User: The target is sarcosine oxidase subunit gamma from Alphaproteobacteria.

Target sequence: MHDLAALTPLGAAAPRTDRVGAISVTEVTDRAIASVSTRNGKAKPFATAAKALFGIDLPAPGQSAAGPVWTLIWTGPDQWFAEAPFATHEDIAAIAKDALGDTASVTEQTDGWVRFDIEGPTAVDMMERLCPLPARRMKTGAASRSIIEHMGSLVICRAEGRHFSVIAPRSFAGSMHHALMASARSIA

Starting minibinder: GVEELLSRVLEAIREDPELRRLIAEAVEVRIKAILTEDGTVTVRVRVTDENGKKSYKIFEIDLDD

A model of the two together, with the target as the first chain:
């Protein structure tokens, strides 16, 4: 059985935002994503081409960096996610491959993931209940893999203590949303 | 494989009257499929009309159905 009408990872026509006390949990659905990996022996030309394309330096391990259009997130050795607005960069993998050429392997990632943004003055308390990451010590830009209720996740600190993103495989959307809402309610 | 995926995508299109109508009047149809880590395929269909307006349908196909 297939769902012909589902547009969002949670299966609705529009993304949802839920508010619990001072916390908001937002399904983010307007980003295009590509994975970019440095090809062997190409680190310097890759870094040059990436700076020209993205307008920002490649983040170091465990970090992300955001510019006006592009966000880069370190996801592993010699590997980053590149994000941009879907409305202007729907063909993100082709755009990146054209600019990076033979310096990089590029794969399309849009629609493979669900993203929830958690915002509020107590967002850090919520994150501490969800995963083992040291959320209170995460600085803006920190990006780390973790586990939330047995679901492998990428967690990004967007603003210290106040704003985190949780990214997981798209198919986990319902279970992840449930876990996030349960945590938010537990601290309300 | 690819043949099963294409068959399932075509069936999904046939079962969506709004999508069928959009496709019948389209100047371009693009289909993008992403295999997720759990073995599910997410399919985005983009339909472009004669004025350049883009409409999207997204659905998931479980290949072990």
């Amino acid at each position: 059985m297939h769902d012909l009408a589902a547009l969002t990872p949670l299966g609705a026509a529009a993304p949802r935002t839920d508010r619990v006390g001072a916390i908001s949990v937002t399904e983010v659905t307007d980003r295009a994503i590509a994975s970019v990996s440095t090809r062997n022996g190409k680190a310097k030309p890759f870094a040059t081409a990436a700076k020209a394309l993205f307008g920002i330096d490649l983040p170091a391990p465990g970090q992300s960096a955001a510019g006006p259009v592009w966000t880069l997130i370190w996801t592993g050795p010699d590997q980053w996610f590149a994000e941009a607005p879907f409305a202007t960069h729907e063909d993100i993998a082709a755009i990146a491959k054209d600019a990076l050429g033979d310096t990089a392997s590029v794969t399309e990632q849009t629609d493979g993931w669900v993203r929830f943004d958690i915002e509020g003055p107590t967002a850090v308390d919520m994150m501490e209940r969800l995963c083992p990451l040291p959320a209170r010590r995460m600085k803006t830009g920190a990006a780390s893999r973790s586990i939330i209720e047995h679901m492998g996740s990428l967690v990004i600190c967007r603003a210290e203590g106040r704003h985190f993103s949780v990214i997981a495989p798209r198919s986990f959307a319902g279970s992840m949303h449930h876990a996030l809402m349960a945590s938010a309610r537990s601290i309300a | 494989g690819v043949e099963e995926l294409l068959s399932r995508v075509l069936e999904a299109i046939r079962e969506d009257p709004e999508l069928r109508r959009l496709i019948a009047e389209a100047v371009e149809v693009r289909i993008k499929a992403i295999l997720t880590e759990d073995g599910t395929v997410t399919v985005r269909v983009r339909v472009t009309d004669e004025n350049g307006k883009k409409s999207y349908k997204i659905f998931e196909i479980d290949l072990d159905d």

Reply: All structures and binding outcomes here are computed predictions, not measurements.

User: State how mutating the binder's A to Y at position 12 and I to K at position 58 alters the interaction.

Reply: The predicted interaction is diminished. Binder A12, in the helix, has no steady target contact, while I58, on strand 3, rests against target L7. The variant cannot be placed reliably. Losing a hydrophobic contact may matter, but the two effects cannot be separated.

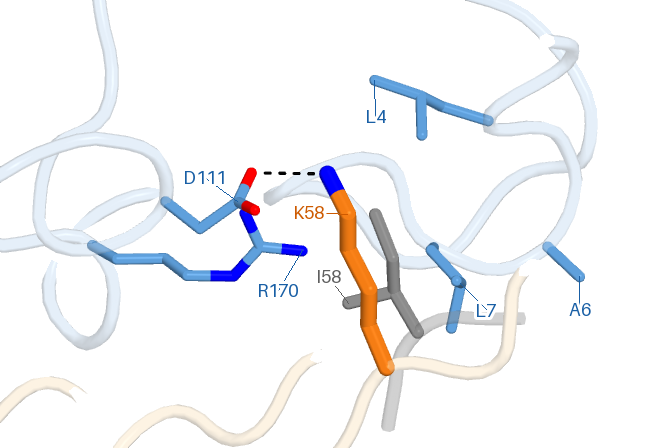
I to K at position 58, with the old side chain gray, the new one orange, and target L4, A6, L7, D111 and R170 blue. In every panel, a dashed line is a polar contact in that particular model; the discussion ignores those that don't recur across predictions.

User: Is S to T at position 55 expected to enhance or reduce affinity?

Reply: It is expected to do neither. On strand 3, neither side chain steadily touches the target. The starting design remains the running best.

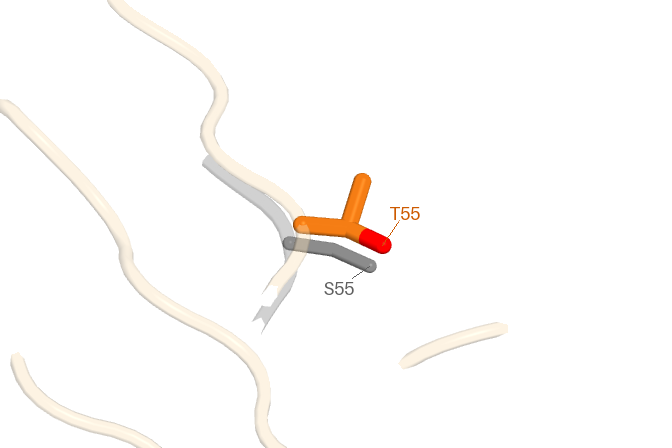
S to T at position 55, with no target residue close enough to draw.

User: Hypothetically, would T to Y at position 42 with R to G at position 44 make binding worse or better?

Reply: Far worse, as modelled, with no dependable pose. On strand 2, T42 originally meets target D111 and R170, while R44 lies against target F86 and forms a salt bridge with D111. Glycine cannot supply that bridge and tyrosine may crowd the site, so either could be responsible.

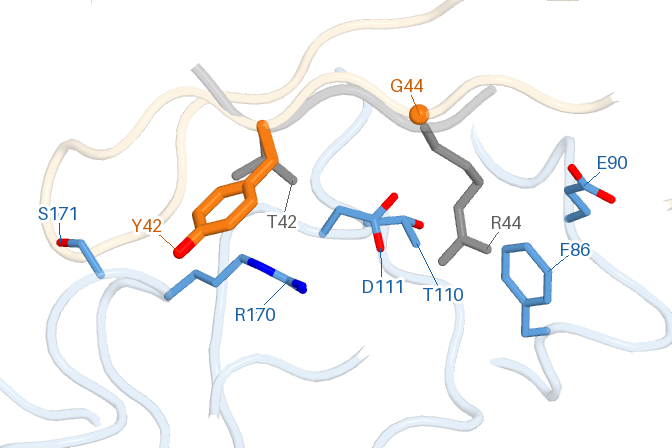
T to Y at position 42 and R to G at position 44, overlaid on the earlier pose near target F86, D111 and R170.

User: What's the effect of D to S at position 38 on binding?

Reply: Neutral, by prediction. This loop residue keeps its hydrogen bond to target S171 and adds contact with F172. Binder Y56 also gains backbone hydrogen bonds to target L4 and A6. Why these additions bring no benefit is unclear.

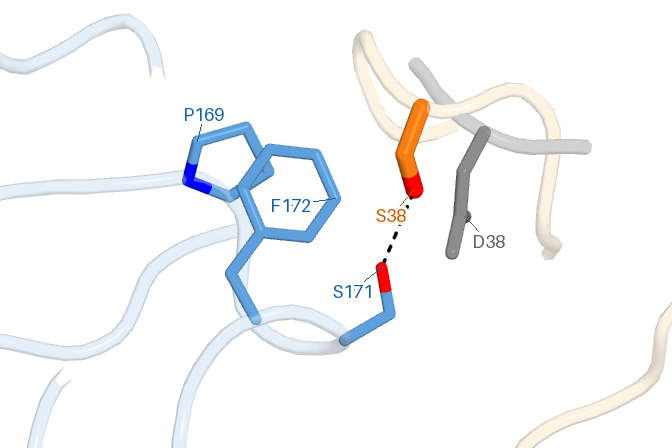
D to S at position 38, near target P169, S171 and F172.

User: How does E to I at position 37 alter the interaction?

Reply: It leaves the predicted interaction about the same. The loop glutamate leans on target W113, whereas isoleucine finds no lasting partner, suggesting that this contact is dispensable.

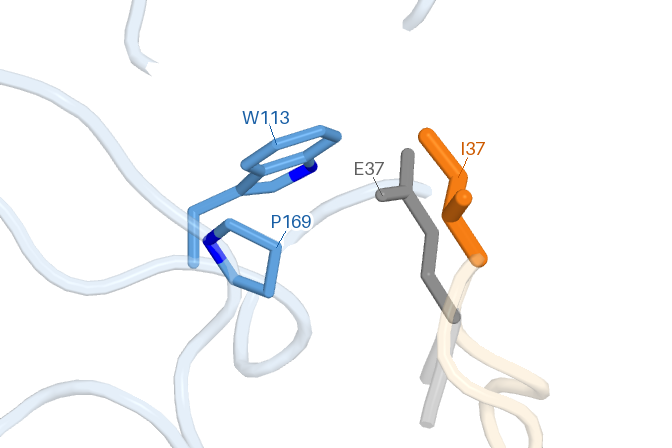
E to I at position 37, near target W113 and P169.

User: Is I to V at position 34 expected to be affinity-enhancing or affinity-reducing?

Reply: It is expected to be enhancing. On strand 1, isoleucine touches only target E108, while valine meets E108, Q109 and G112. Binder R44 also settles against target D111, and binder I58 against target A6. Being one carbon smaller may let valine seat the sheet more closely. This becomes the running best.

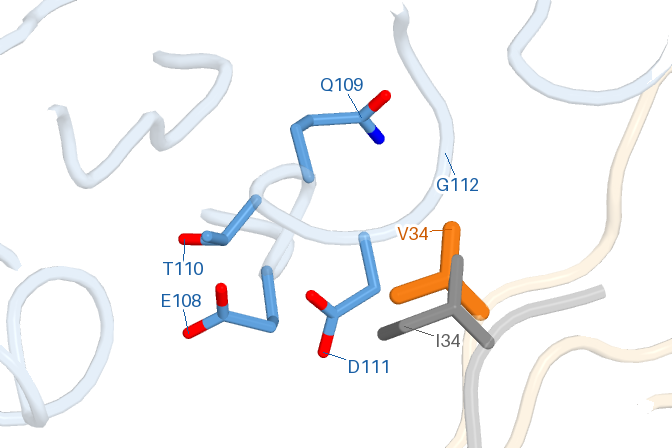
I to V at position 34, beside target E108 through G112.

User: Would V to H at position 34 with R to W at position 44 make binding worse or better?

Reply: Far worse, in the prediction, and no reliable pose emerges. Histidine puts a polar ring where valine fits against target E108, Q109 and G112, and tryptophan cannot replace arginine's salt bridge to target D111. Either or both may be costly.

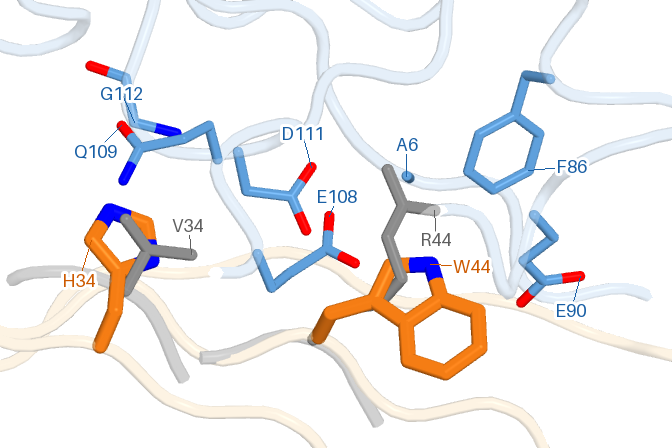
V to H at position 34 and R to W at position 44, overlaid on the earlier pose near target F86, E108 and D111.

User: Briefly, what's the effect of V to E at position 34?

Reply: Strongly negative, as computed. Valine's fit against target E108, Q109 and G112 gives way to an uncertain placement of the binder. A longer, negative side chain probably suits this spot poorly, with the target's acidic E108 and D111 nearby.

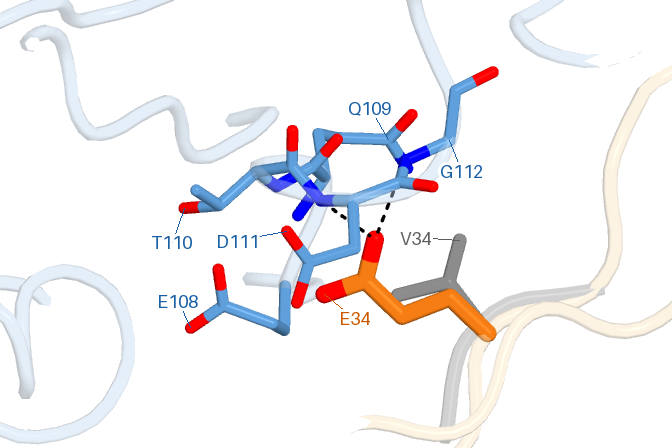
V to E at position 34, near target E108, Q109, D111 and G112.

User: State how D to E at position 38 with R to K at position 46 alters the interaction.

Reply: The modelled interaction is diminished. The loop residue trades its hydrogen bond to target S171 for contact with F172. On strand 2, lysine keeps arginine's salt bridge to target E90. Both mutations preserve charge, so geometry may matter, but neither is tested alone.

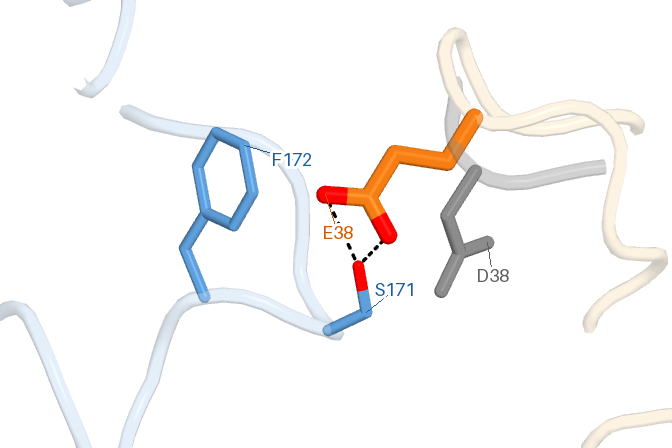
D to E at position 38, near target S171 and F172.

User: Should R to Y at position 44 enhance or reduce affinity?

Reply: It is expected to reduce it greatly. Arginine both lies against target F86 and pairs with D111, whereas the tyrosine variant has no trustworthy pose. An aromatic ring apparently cannot stand in for that long, positive side chain.

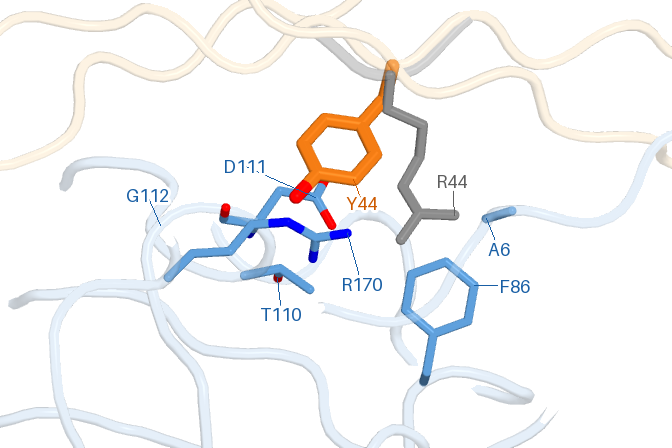
R to Y at position 44, overlaid on the earlier pose near target F86 and D111.

User: Hypothetically, would T to M at position 36 with S to T at position 55 make binding worse or better?

Reply: Better, by prediction. On strand 1, T36 touches only target G112, while methionine also reaches the hydrophobic rings of W113 and P169. Binder position 55 contacts target L4 either way. Elsewhere, binder K53 gains contact with target H2, and binder D38 loses its bond to target S171. Methionine is the likelier contributor, since the position 55 mutation alone is neutral, though in the starting design. Both enter the running best.

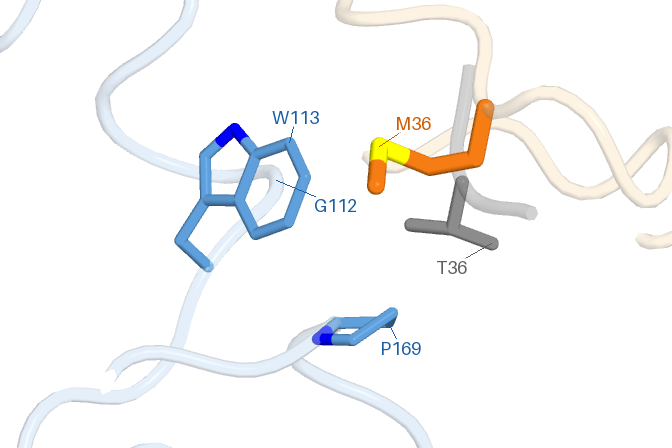
T to M at position 36, near target G112, W113 and P169.

User: What's the effect of T to V at position 42?

Reply: Positive, as modelled. Threonine's hydrogen bond to the backbone of target D111 disappears, but the similarly shaped valine still sits against that residue. Perhaps the bond does not repay the cost of taking a hydroxyl out of water. Valine joins the running best.

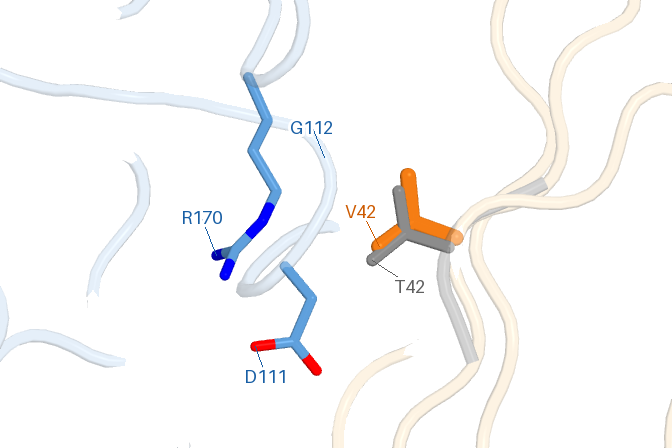
T to V at position 42, near target D111, G112 and R170.

User: How do K to A at position 32 and I to T at position 58 together alter the interaction?

Reply: The predicted interaction is greatly diminished. On strand 1, K32 bonds to the backbone of target E90 and pairs with D91, while alanine only touches target E108. Binder I58 contacts target A6, D111 and R170, while threonine just grazes R170. Binder Y56 also loses its backbone bond to target L4. Both polar and packing losses could contribute.

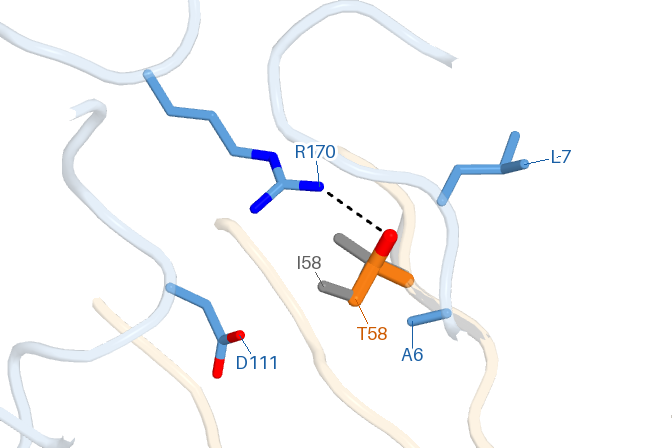
I to T at position 58, near target A6, L7, D111 and R170.

User: Is R to H at position 46 expected to raise or lower affinity?

Reply: It is expected to lower it sharply. The salt bridge to target E90 becomes a hydrogen bond, and binder K53 and K54 lose contacts with target H2, D3 and L4. Shorter and mostly uncharged, histidine is probably a poorer partner for glutamate.

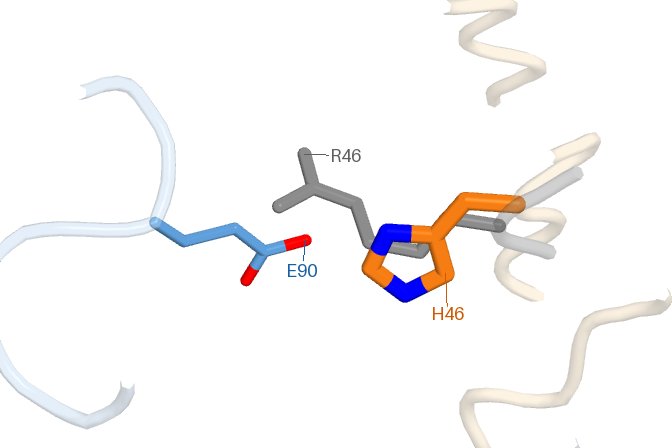
R to H at position 46, beside target E90.

User: Would R to K at position 44 with E to A at position 60 make binding worse or better?

Reply: Far worse, as computed, with the binder's placement uncertain. Originally, R44 pairs with target D111, and E60, on strand 3, with target R170. Alanine removes a charge, and lysine lacks arginine's flat, multiply bonding tip. Their shares of the loss are unknown.

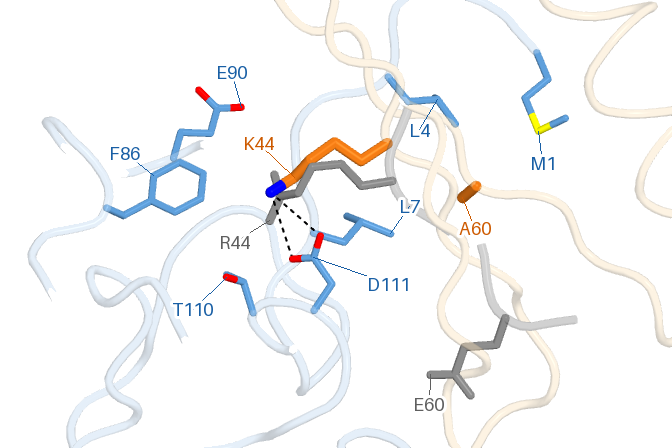
R to K at position 44 and E to A at position 60, with target F86, E90 and D111.

User: What's the effect of N to M at position 51?

Reply: Neutral, in the prediction. This loop asparagine only brushes target M1, and methionine makes no steady contact, so little seems to be at stake.

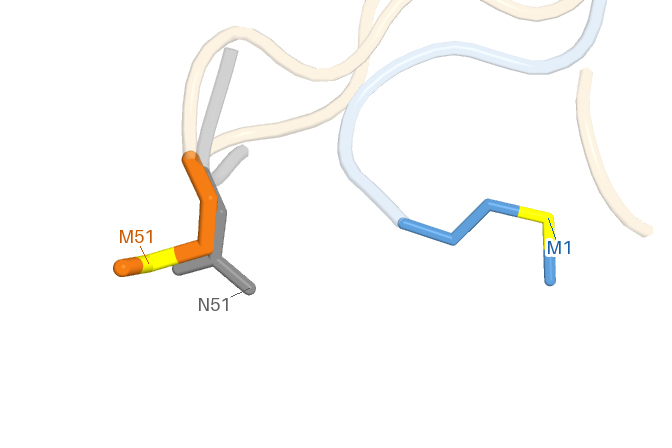
N to M at position 51, near target M1.

User: State how K to Y at position 53 alters the interaction.

Reply: The modelled interaction is essentially unaltered. On strand 3, lysine touches target M1, H2 and L4. Tyrosine keeps the first two and bonds to the backbone of M1, while binder K54 stops resting on target D3. Gains and losses may cancel, and the running best keeps lysine.

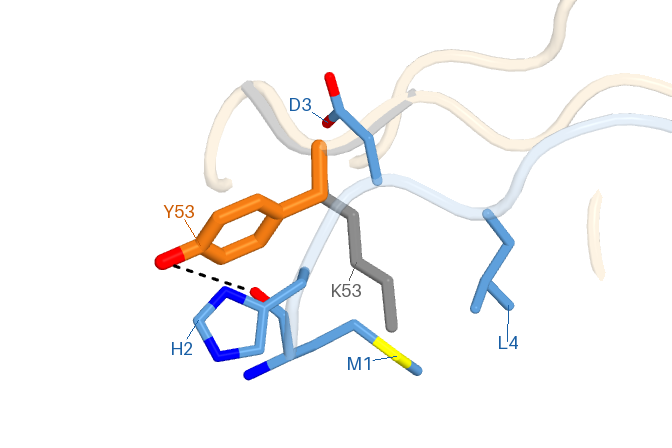
K to Y at position 53, beside target M1 through L4.

User: Which design is best overall, and what does this target want from a binder?

Reply: The best carries V34, M36, V42 and T55, and is predicted to bind far better than the start, with a confidently modelled interface.

Final sequence: GVEELLSRVLEAIREDPELRRLIAEAVEVRIKAVLMEDGTVVVRVRVTDENGKKTYKIFEIDLDD

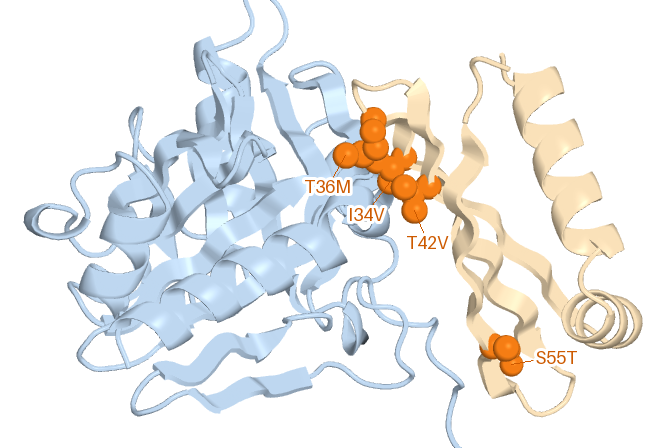
The final complex, with the target pale blue, the binder pale orange, and side chains that differ from the start as orange spheres.

The predictions favor a sheet that meets the target's acidic residues with positive charges: binder R30 and K32 for target D91, binder R46 for target E90, and binder R44 for target D111 and nearby F86. Single mutations support arginine most directly at positions 44 and 46. Binder E60 supplies the opposite charge for target R170.

They also favor nonpolar side chains sized to the surface around target D111 and G112: compact valines at positions 34 and 42, probably methionine at 36 to reach target W113 and P169, and probably isoleucine at 58. Binder K53 through Y56 hold the target's N-terminal segment, partly through backbone hydrogen bonds.

The single mutations tried at binder positions 37, 38, 51, 53 and 55 make little difference. The predictions argue against glutamate at 34, tyrosine at 44 and histidine at 46 and, less certainly because they come in paired mutations, against bulky rings at 34 or 42 and polar side chains at 58.